# Mutating a helical minibinder against Caffeine-induced death protein 2

A tryptophan stands out on one helix of Caffeine-induced death protein 2 from Kickxellaceae, its broad indole ring set among serines, charged residues and aliphatic side chains. This protein is our target, and the binder is an 85-residue minibinder.

Target sequence: MSGWNSDLSTLRELEERARAPEVEMSVRTCLNMSHFKATMRELRKVDDNIIIRMNTTNTASGDECQAFFRVLQTAYARREHDIAYCLSVLDDKLSQPPRKLSLESQRDWVASERSVERIVRSRTLDVFRSRCRFFEFPAEFEKDH

Starting binder: NKEEVIERALYLRDFIIDLGEQVALRIKKDKDKEKLKKLVKQFRKLAKSVDKNLKKVAEGKGKGLEEIRKSLEKNAKEFKKILKQ

Predicted starting complex, target first:
């Protein structure tokens, strides 16, 4: 049996899925609230999956904690990018008269998604901190979280 | 507890938004246009109330968690009332 750690290869696969998920946040998705919410829900499955793996690991090595962190960092960057992208799409549409009530409402909902992100990330990071107690976050990440 | 409050709020938020947008799509028919516009406004106001409660929870305050829970139950009752229209 080789000395390769299969858990690390699985975590690398999770990182790659977080970087290139099967769902896409397009202009059409941004302009359809149901599709926007479904896309965000799909992207947030990364948190559910990584929490399960963190909770089934009794003793996380430094390498495992680094791998967990890379998955989370990648997932959070993508979700923030997609929220910001949809806000730019909606702001562009709203700069053109007439200003539709439905677009104003949708812009409000997309903006409020950042509050949902804070809640979801806080739950996941609490688990991460409990499992990786000696892990030091990059300074830029701590400022944002 | 806080996690149960969060999960109930997220579920209610999603459900209200989905139903409100389905109603908004139906406004294109002339027959009940003004009634449907009023209903869409009611759903959007209710969903905003749920979002304000979510923001309070997201700000990490343990104080007032019971008041936030009560507000979410009030939101759920109002949602059920709108569905009966």
């Amino acid at each position: 049996m080789s000395g390769w750690n299969s858990d690390l290869s699985t975590l690398r696969e999770l990182e790659e899925r977080a970087r290139a998920p099967e769902v896409e946040m397009s202009v059409r998705t941004c302009l359809n609230m149901s599709h926007f919410k479904a896309t965000m829900r799909e992207l947030r499955k990364v948190d559910d999956n990584i929490i399960i793996r963190m909770n089934t690991t009794n003793t996380a090595s430094g390498d495992e904690c680094q791998a967990f962190f890379r998955v989370l960092q990648t997932a959070y960057a993508r979700r923030e990018h997609d929220i910001a992208y949809c806000l730019s799409v909606l702001d562009d549409k709203l700069s053109q008269p007439p200003r539709k009530l439905s677009l104003e409402s949708q812009r409000d909902w997309v903006a409020s998604e950042r509050s949902v992100e804070r809640i979801v990330r806080s739950r996941t990071l609490d688990v991460f901190r409990s499992r990786c107690r000696f892990f030091e976050f990059p300074a830029e990440f701590e400022k944002d979280h | 507890n806080k996690e149960e409050v969060i999960e109930r709020a997220l579920y209610l938020r999603d459900f209200i938004i989905d139903l409100g947008e389905q109603v908004a799509l139906r406004i294109k028919k002339d027959k009940d246009k003004e009634k449907l516009k009023k209903l869409v406004k009611q759903f959007r106001k209710l969903a905003k109330s749920v979002d304000k409660n979510l923001k309070k929870v997201a700000e990490g305050k343990g104080k007032g968690l019971e008041e936030i829970r009560k507000s979410l139950e009030k939101n759920a009752k109002e949602f059920k009332k709108i569905l009966k229209q």

Every structure and every change in binding here is a computational prediction, not an observation. Each mutant is made from the best design so far and compared with it, and mutated positions are always the binder's.

## L to I at position 10

Following L to I at position 10, the binder is predicted to bind more weakly. Isoleucine branches next to the backbone and may suit helix 1 less well, but neither this mutant nor the starting design can be placed reliably on the target, so contacts offer no explanation. Leucine stays.

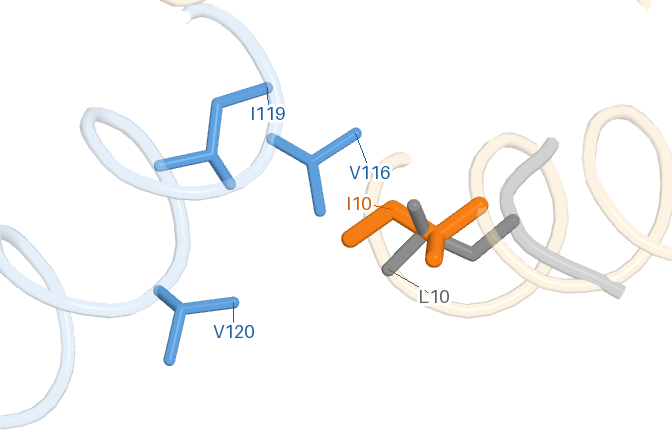
L to I at position 10, with the old side chain in gray, the new one in orange and target V116, I119 and V120 in blue. The close-ups each come from a single predicted structure, whose polar contacts are dashed; a bond that most other predictions lack is treated as absent in the text.

## D to A at position 14

Once D to A at position 14 is in the sequence, the computed affinity is lower. Alanine removes a negative charge from helix 1 and is usually comfortable in a helix. With the binding mode still uncertain, we cannot say what the aspartate contributes, but it is kept.

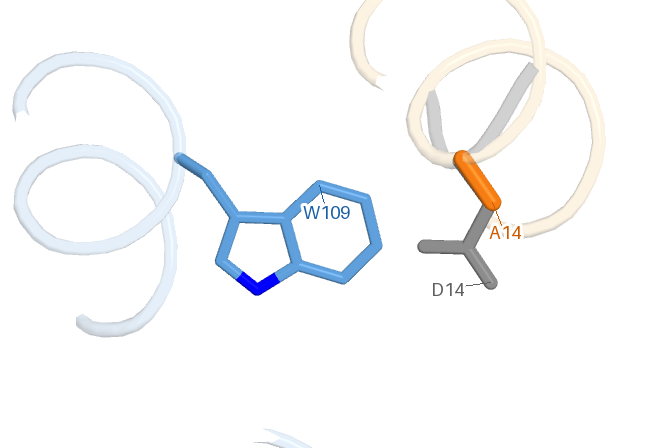
D to A at position 14 near target W109, with the old binder laid onto the new pose.

## L to Y at position 10

Consider L to Y at position 10. Relative to the starting design, predicted affinity is lowered. A larger aromatic side chain with a hydroxyl gives the binder no better-defined place on the target, so I would not blame any particular clash. The mutant is dropped.

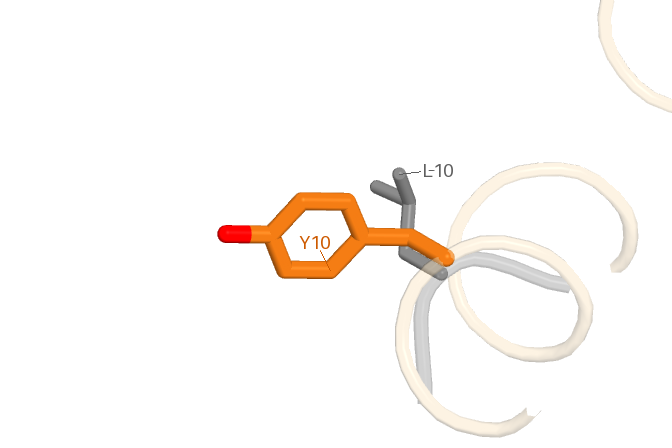
L to Y at position 10, with the old binder laid onto the new pose and no target residue near enough to draw.

## D to I at position 14

With D to I at position 14, the modelled affinity falls. As with alanine, a hydrophobic group replaces the carboxylate, and again there is no trustworthy complex to interpret. The starting sequence remains the best design so far.

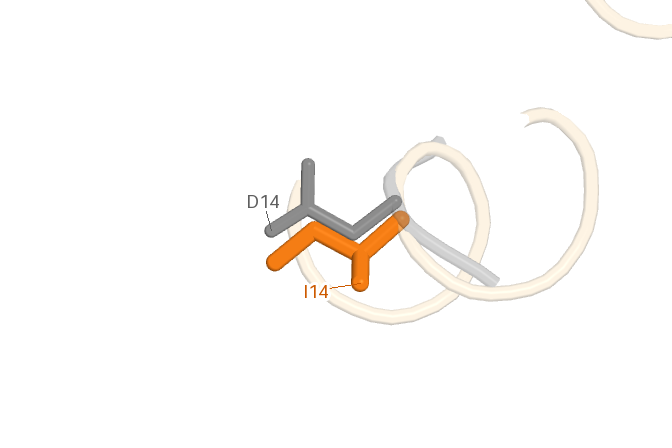
D to I at position 14, with the old binder superposed on the new pose and no target residue in drawing range.

## D to N at position 51

Following D to N at position 51, the binder is predicted to bind far more strongly. It now settles into a defined orientation, with N51 on helix 2 resting against target S112. Asparagine is almost the same shape as aspartate but neutral, so my reading is that a negative charge is unwelcome on a stretch of target that includes D108 and E113. The mutation is carried forward.

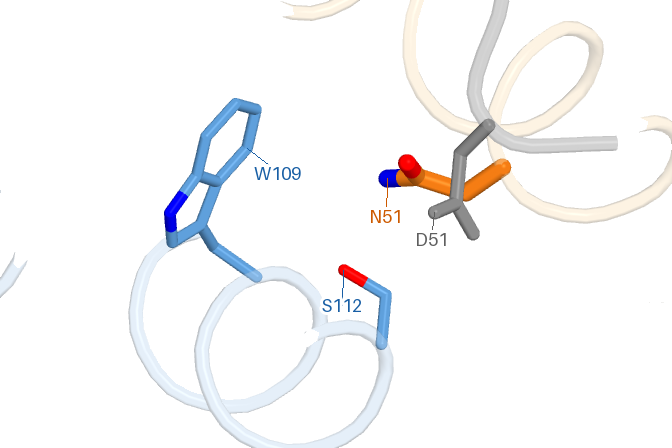
D to N at position 51, with target W109 and S112.

## K to Q at position 55

Once K to Q at position 55 is added, affinity is expected to be lower. This helix 2 lysine only grazes target S115, and glutamine does the same, so direct contacts do not explain the loss. The positive charge may help at longer range. K55 stays.

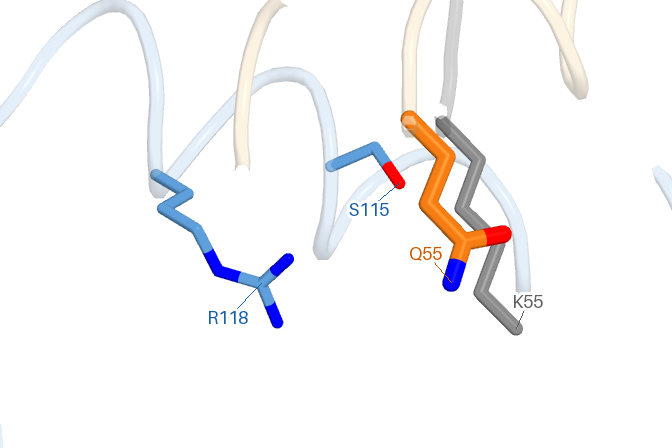
K to Q at position 55, with target S115 and R118.

## R to L at position 44

Take R to L at position 44. Against the best design so far, computed affinity is greatly lowered. The arginine reaches from helix 2 to lie against target S105 and hydrogen-bond to it, whereas leucine makes no lasting contact. The position seems to need both length and a polar tip, and arginine is retained.

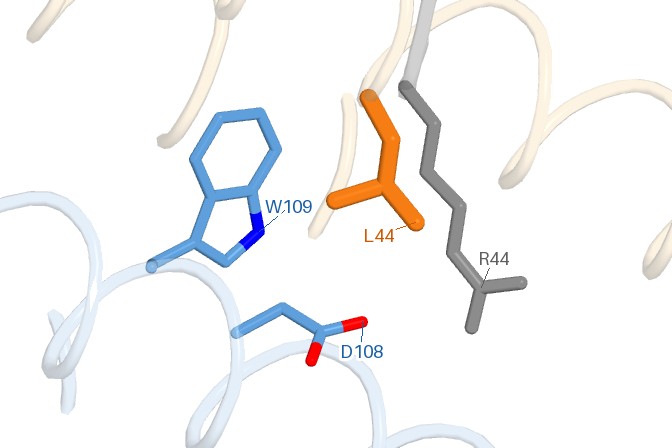
R to L at position 44 with target D108 and W109, the old binder laid onto the new pose.

## R to E at position 13

The binder is modified through R to E at position 13, and its predicted affinity falls steeply. From helix 1, R13 lies against target W109 and V116, hydrogen-bonds to target S112 and the W109 backbone, and forms a salt bridge with target E113. The mutant has no dependable binding mode. Glutamate is shorter, cannot donate those hydrogen bonds and would presumably repel E113. R13 is kept.

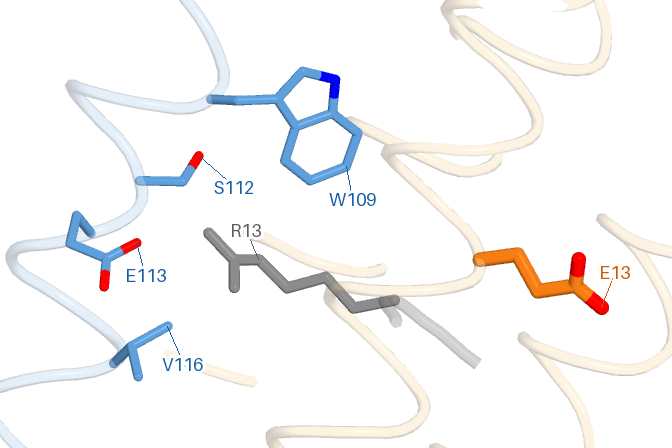
R to E at position 13, with target W109, S112, E113 and V116.

## K to M at position 48

Following K to M at position 48, modelled binding is far weaker. The helix 2 lysine merely brushes target D108, while methionine packs against target D108 and W109. Binder E21 and R44 also gain contacts with target S34 and M33, respectively.

The cost appears elsewhere. Binder R13 loses its hydrogen bonds to target S112 and the W109 backbone and comes close to the like-charged R44 of the target, while binder N51 stops packing against S112. The extra packing apparently fails to pay for disturbing this polar network, and the mutant is discarded.

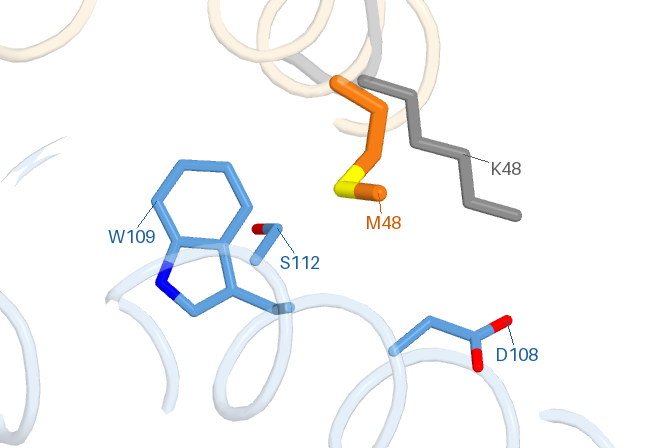
K to M at position 48 with target D108, W109 and S112, the old binder laid onto the new pose.

## R to W at position 13

Once R to W at position 13 is in place, predicted affinity is lower. The indole covers target W109, S112 and V116 and hydrogen-bonds to E113. Binder D14 also picks up a backbone hydrogen bond with target K37 and a salt bridge with target R41. Gone, however, are arginine's salt bridge and its hydrogen bonds to S112 and the W109 backbone. Tryptophan looks like only a partial substitute, and arginine stays.

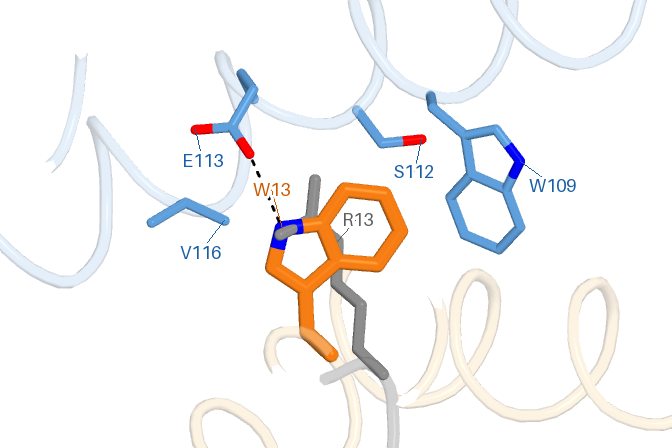
R to W at position 13, with target W109, S112, E113 and V116.

## R to M at position 13

Consider R to M at position 13. Relative to the best design so far, computed affinity is sharply lowered, and the binder's placement becomes uncertain. Methionine mimics arginine's flexible stem but has nothing comparable to offer target S112 or E113. Since tryptophan loses less than methionine or glutamate, I infer that a flat, hydrogen-bond-donating group matters here, ideally a positive one. R13 remains.

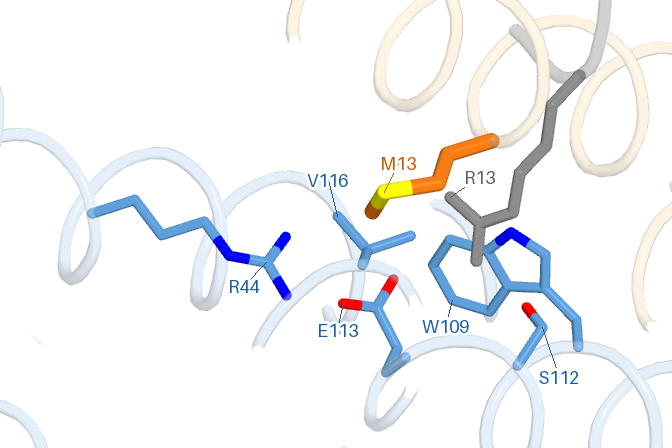
R to M at position 13, with target R44, W109, S112, E113 and V116.

## A to G at position 58

With A to G at position 58, predicted affinity falls a long way. The alanine methyl on helix 2 nestles among target S115, R118 and I119, and without it the binder has no well-defined orientation. Glycine both removes that packing and tends to loosen a helix, and either effect could be responsible. Alanine is kept.

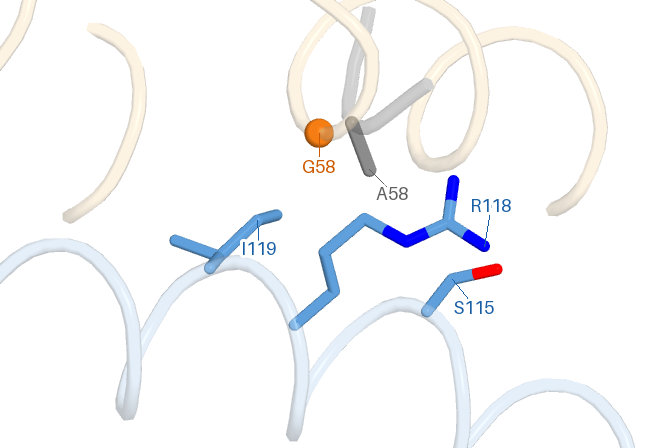
A to G at position 58, with target S115, R118 and I119.

## L to A at position 10

Following L to A at position 10, the binder is expected to bind much more weakly. In the best design so far, L10 leans on target V116, whereas the mutant cannot be placed with confidence. Alanine is probably too short to make that hydrophobic contact. The earlier isoleucine and tyrosine mutants hint that shape matters too, although their structures are uncertain. Leucine stays.

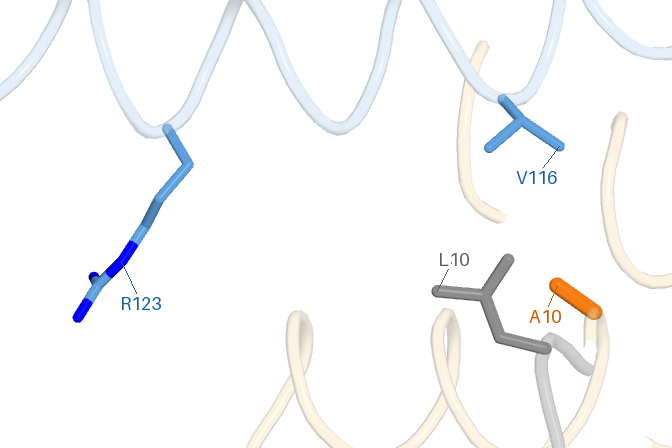
L to A at position 10, with target V116 and R123.

## E to R at position 7

Once E to R at position 7 is in the sequence, modelled affinity is far lower. E7 on helix 1 forms a salt bridge with target R123, and the mutant has no reliable arrangement on the target. Reversing the charge plausibly turns an attraction into a repulsion. Glutamate is retained.

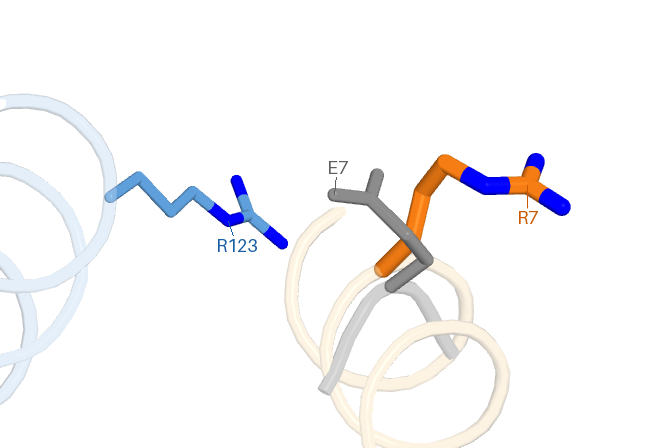
E to R at position 7 with target R123, the mutant laid onto the earlier design's pose.

## L to I at position 25

Take L to I at position 25. Relative to the best design so far, predicted affinity is raised. Neither side chain keeps up a contact with the target from this spot on helix 1, so the effect seems indirect. Binder K41 gains packing against target L101 and binder N51 against target W109, while binder L54 comes away from target I119. A small adjustment between the binder's helices could do this, though the contacts do not establish it. I25 is carried forward with N51.

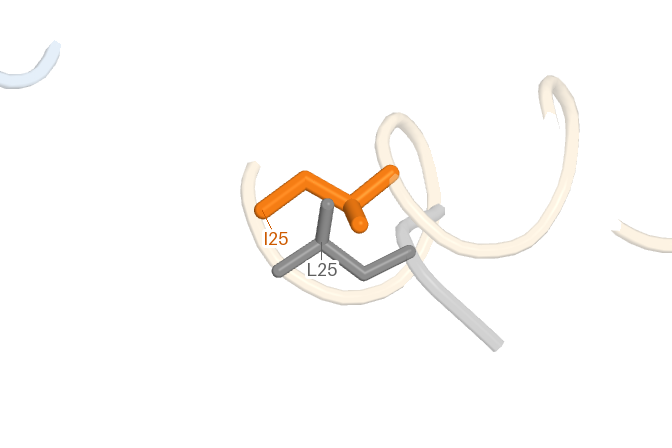
L to I at position 25, with no target residue close enough to draw.

## N to D at position 51

The binder is modified through N to D at position 51, and its computed affinity falls steeply. In the best design so far, N51 packs against target W109 and S112 and hydrogen-bonds to S112. Aspartate bonds to target S115 instead. Binder L54 and A58 lose their packing on S115, and binder E59 leaves target R118, although binder K37 and L54 gain contacts with target L101 and I119, respectively.

This reversal supports the idea that the surface around W109 and S112 accepts a neutral amide much more readily than a carboxylate. N51 stays.

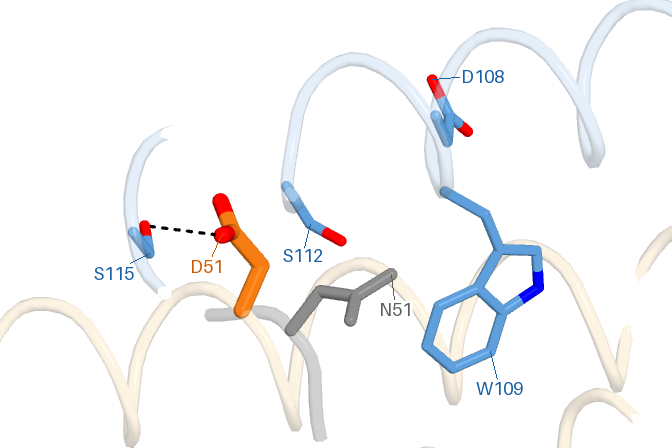
N to D at position 51, with target D108, W109, S112 and S115.

## F to Y at position 43

Following F to Y at position 43, the binder is predicted to bind more strongly. The helix 2 phenylalanine has no persistent target contact, but tyrosine hydrogen-bonds to target W109, presumably through its added hydroxyl. Binder V50 now packs against W109 as well, and binder L54 returns to target I119.

In exchange, binder D18 loses its salt bridge with target K37, binder E21 its hydrogen bond to the target S34 backbone, and binder K41 its contact with target L101. Closer engagement of the tryptophan seems to outweigh these losses, and Y43 is carried forward.

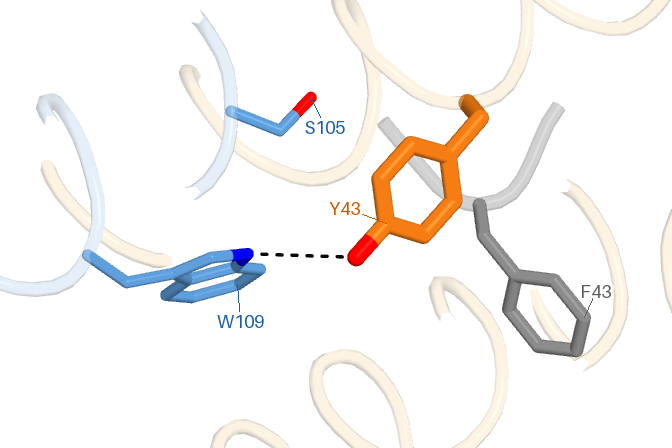
F to Y at position 43, with target S105 and W109.

## D to E at position 14

Once D to E at position 14 is introduced, expected affinity is essentially unchanged. Both acids form a salt bridge with target K37, whose flexible side chain can probably accommodate the extra methylene. Charge may matter more than length here, which would also fit the structurally uncertain alanine and isoleucine mutants. D14 is kept.

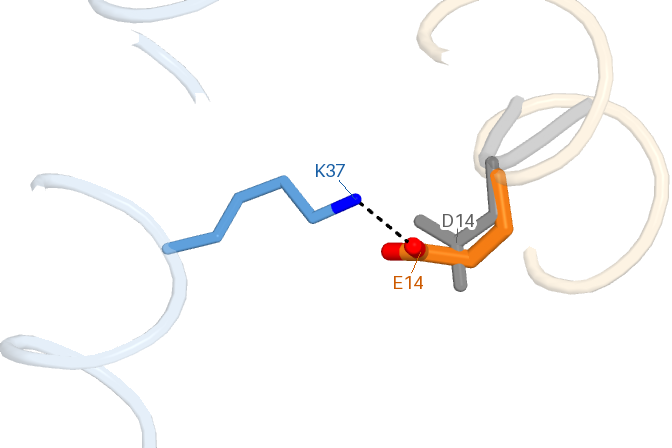
D to E at position 14, with target K37.

## D to N at position 18

Consider D to N at position 18. Against the best design so far, modelled affinity is neither appreciably raised nor lowered. Neither residue holds a steady target contact from this helix 1 position. Binder I17 gains packing against target S105, and binder V23 and Y43 against target L101. Meanwhile binder L10, D14 and I16 lose their respective contacts with target V116, K37 and W109. These shifts may roughly cancel, and D18 stays.

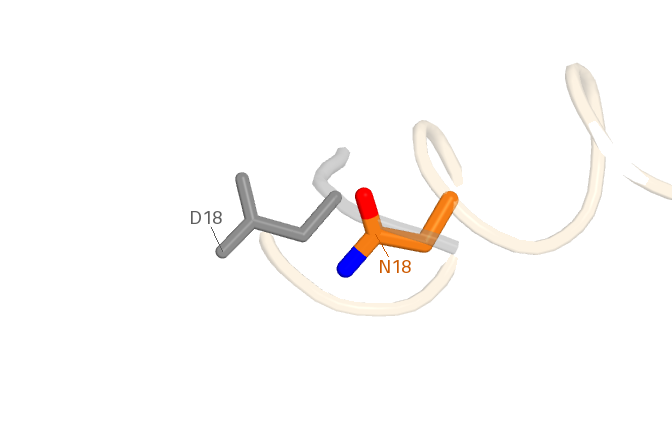
D to N at position 18, with no target residue near enough to draw.

## The resulting design

The best design overall combines D to N at position 51, L to I at position 25 and F to Y at position 43. It is predicted to bind far more strongly than the starting design, through a confidently modelled interface.

Final binder: NKEEVIERALYLRDFIIDLGEQVAIRIKKDKDKEKLKKLVKQYRKLAKSVNKNLKKVAEGKGKGLEEIRKSLEKNAKEFKKILKQ

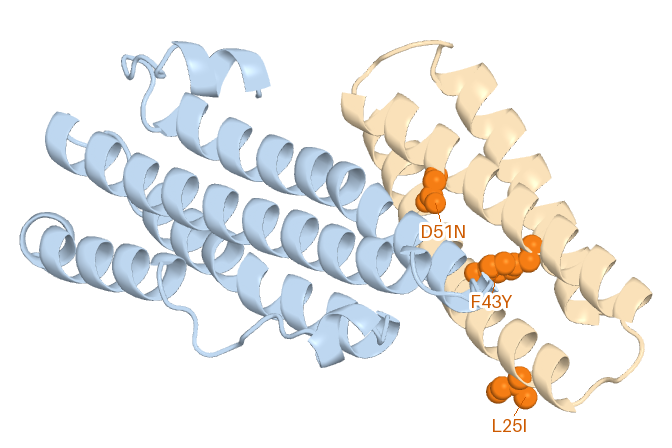
The whole final complex, with the target in pale blue, the binder in pale orange and the side chains that differ from the start as orange spheres.

## What this target wants from a binder

The predictions favor a pair of helices that surround target W109. Binder I16, I17, A47 and V50 supply nonpolar packing against it, although none is tested by mutation. The evidence is firmer for the polar partners: a tyrosine at position 43 to hydrogen-bond to W109, a neutral asparagine at 51 against target W109 and S112, and an arginine at 13 to engage both of those and target E113.

Further along, at target S115, V116, R118 and I119, the favored binder side chains are leucine at 10 and alanine at 58, with L54 packing alongside. Around the edges, the predictions favor complementary charges: glutamate at 7 for target R123, either acid at 14 for target K37, and arginine at 44, which pairs with target E104 in the final model. They also prefer lysines at 48 and 55 and isoleucine at 25, despite little or no direct contact.

They argue against a negative charge at 51 or 13, a positive one at 7, trimming the side chains at 10 or 58, and exchanging the basic residues at 13, 44 or 48 for hydrophobic ones. Above all, they favor packing that leaves the hydrogen bonds around target W109 and S112 intact.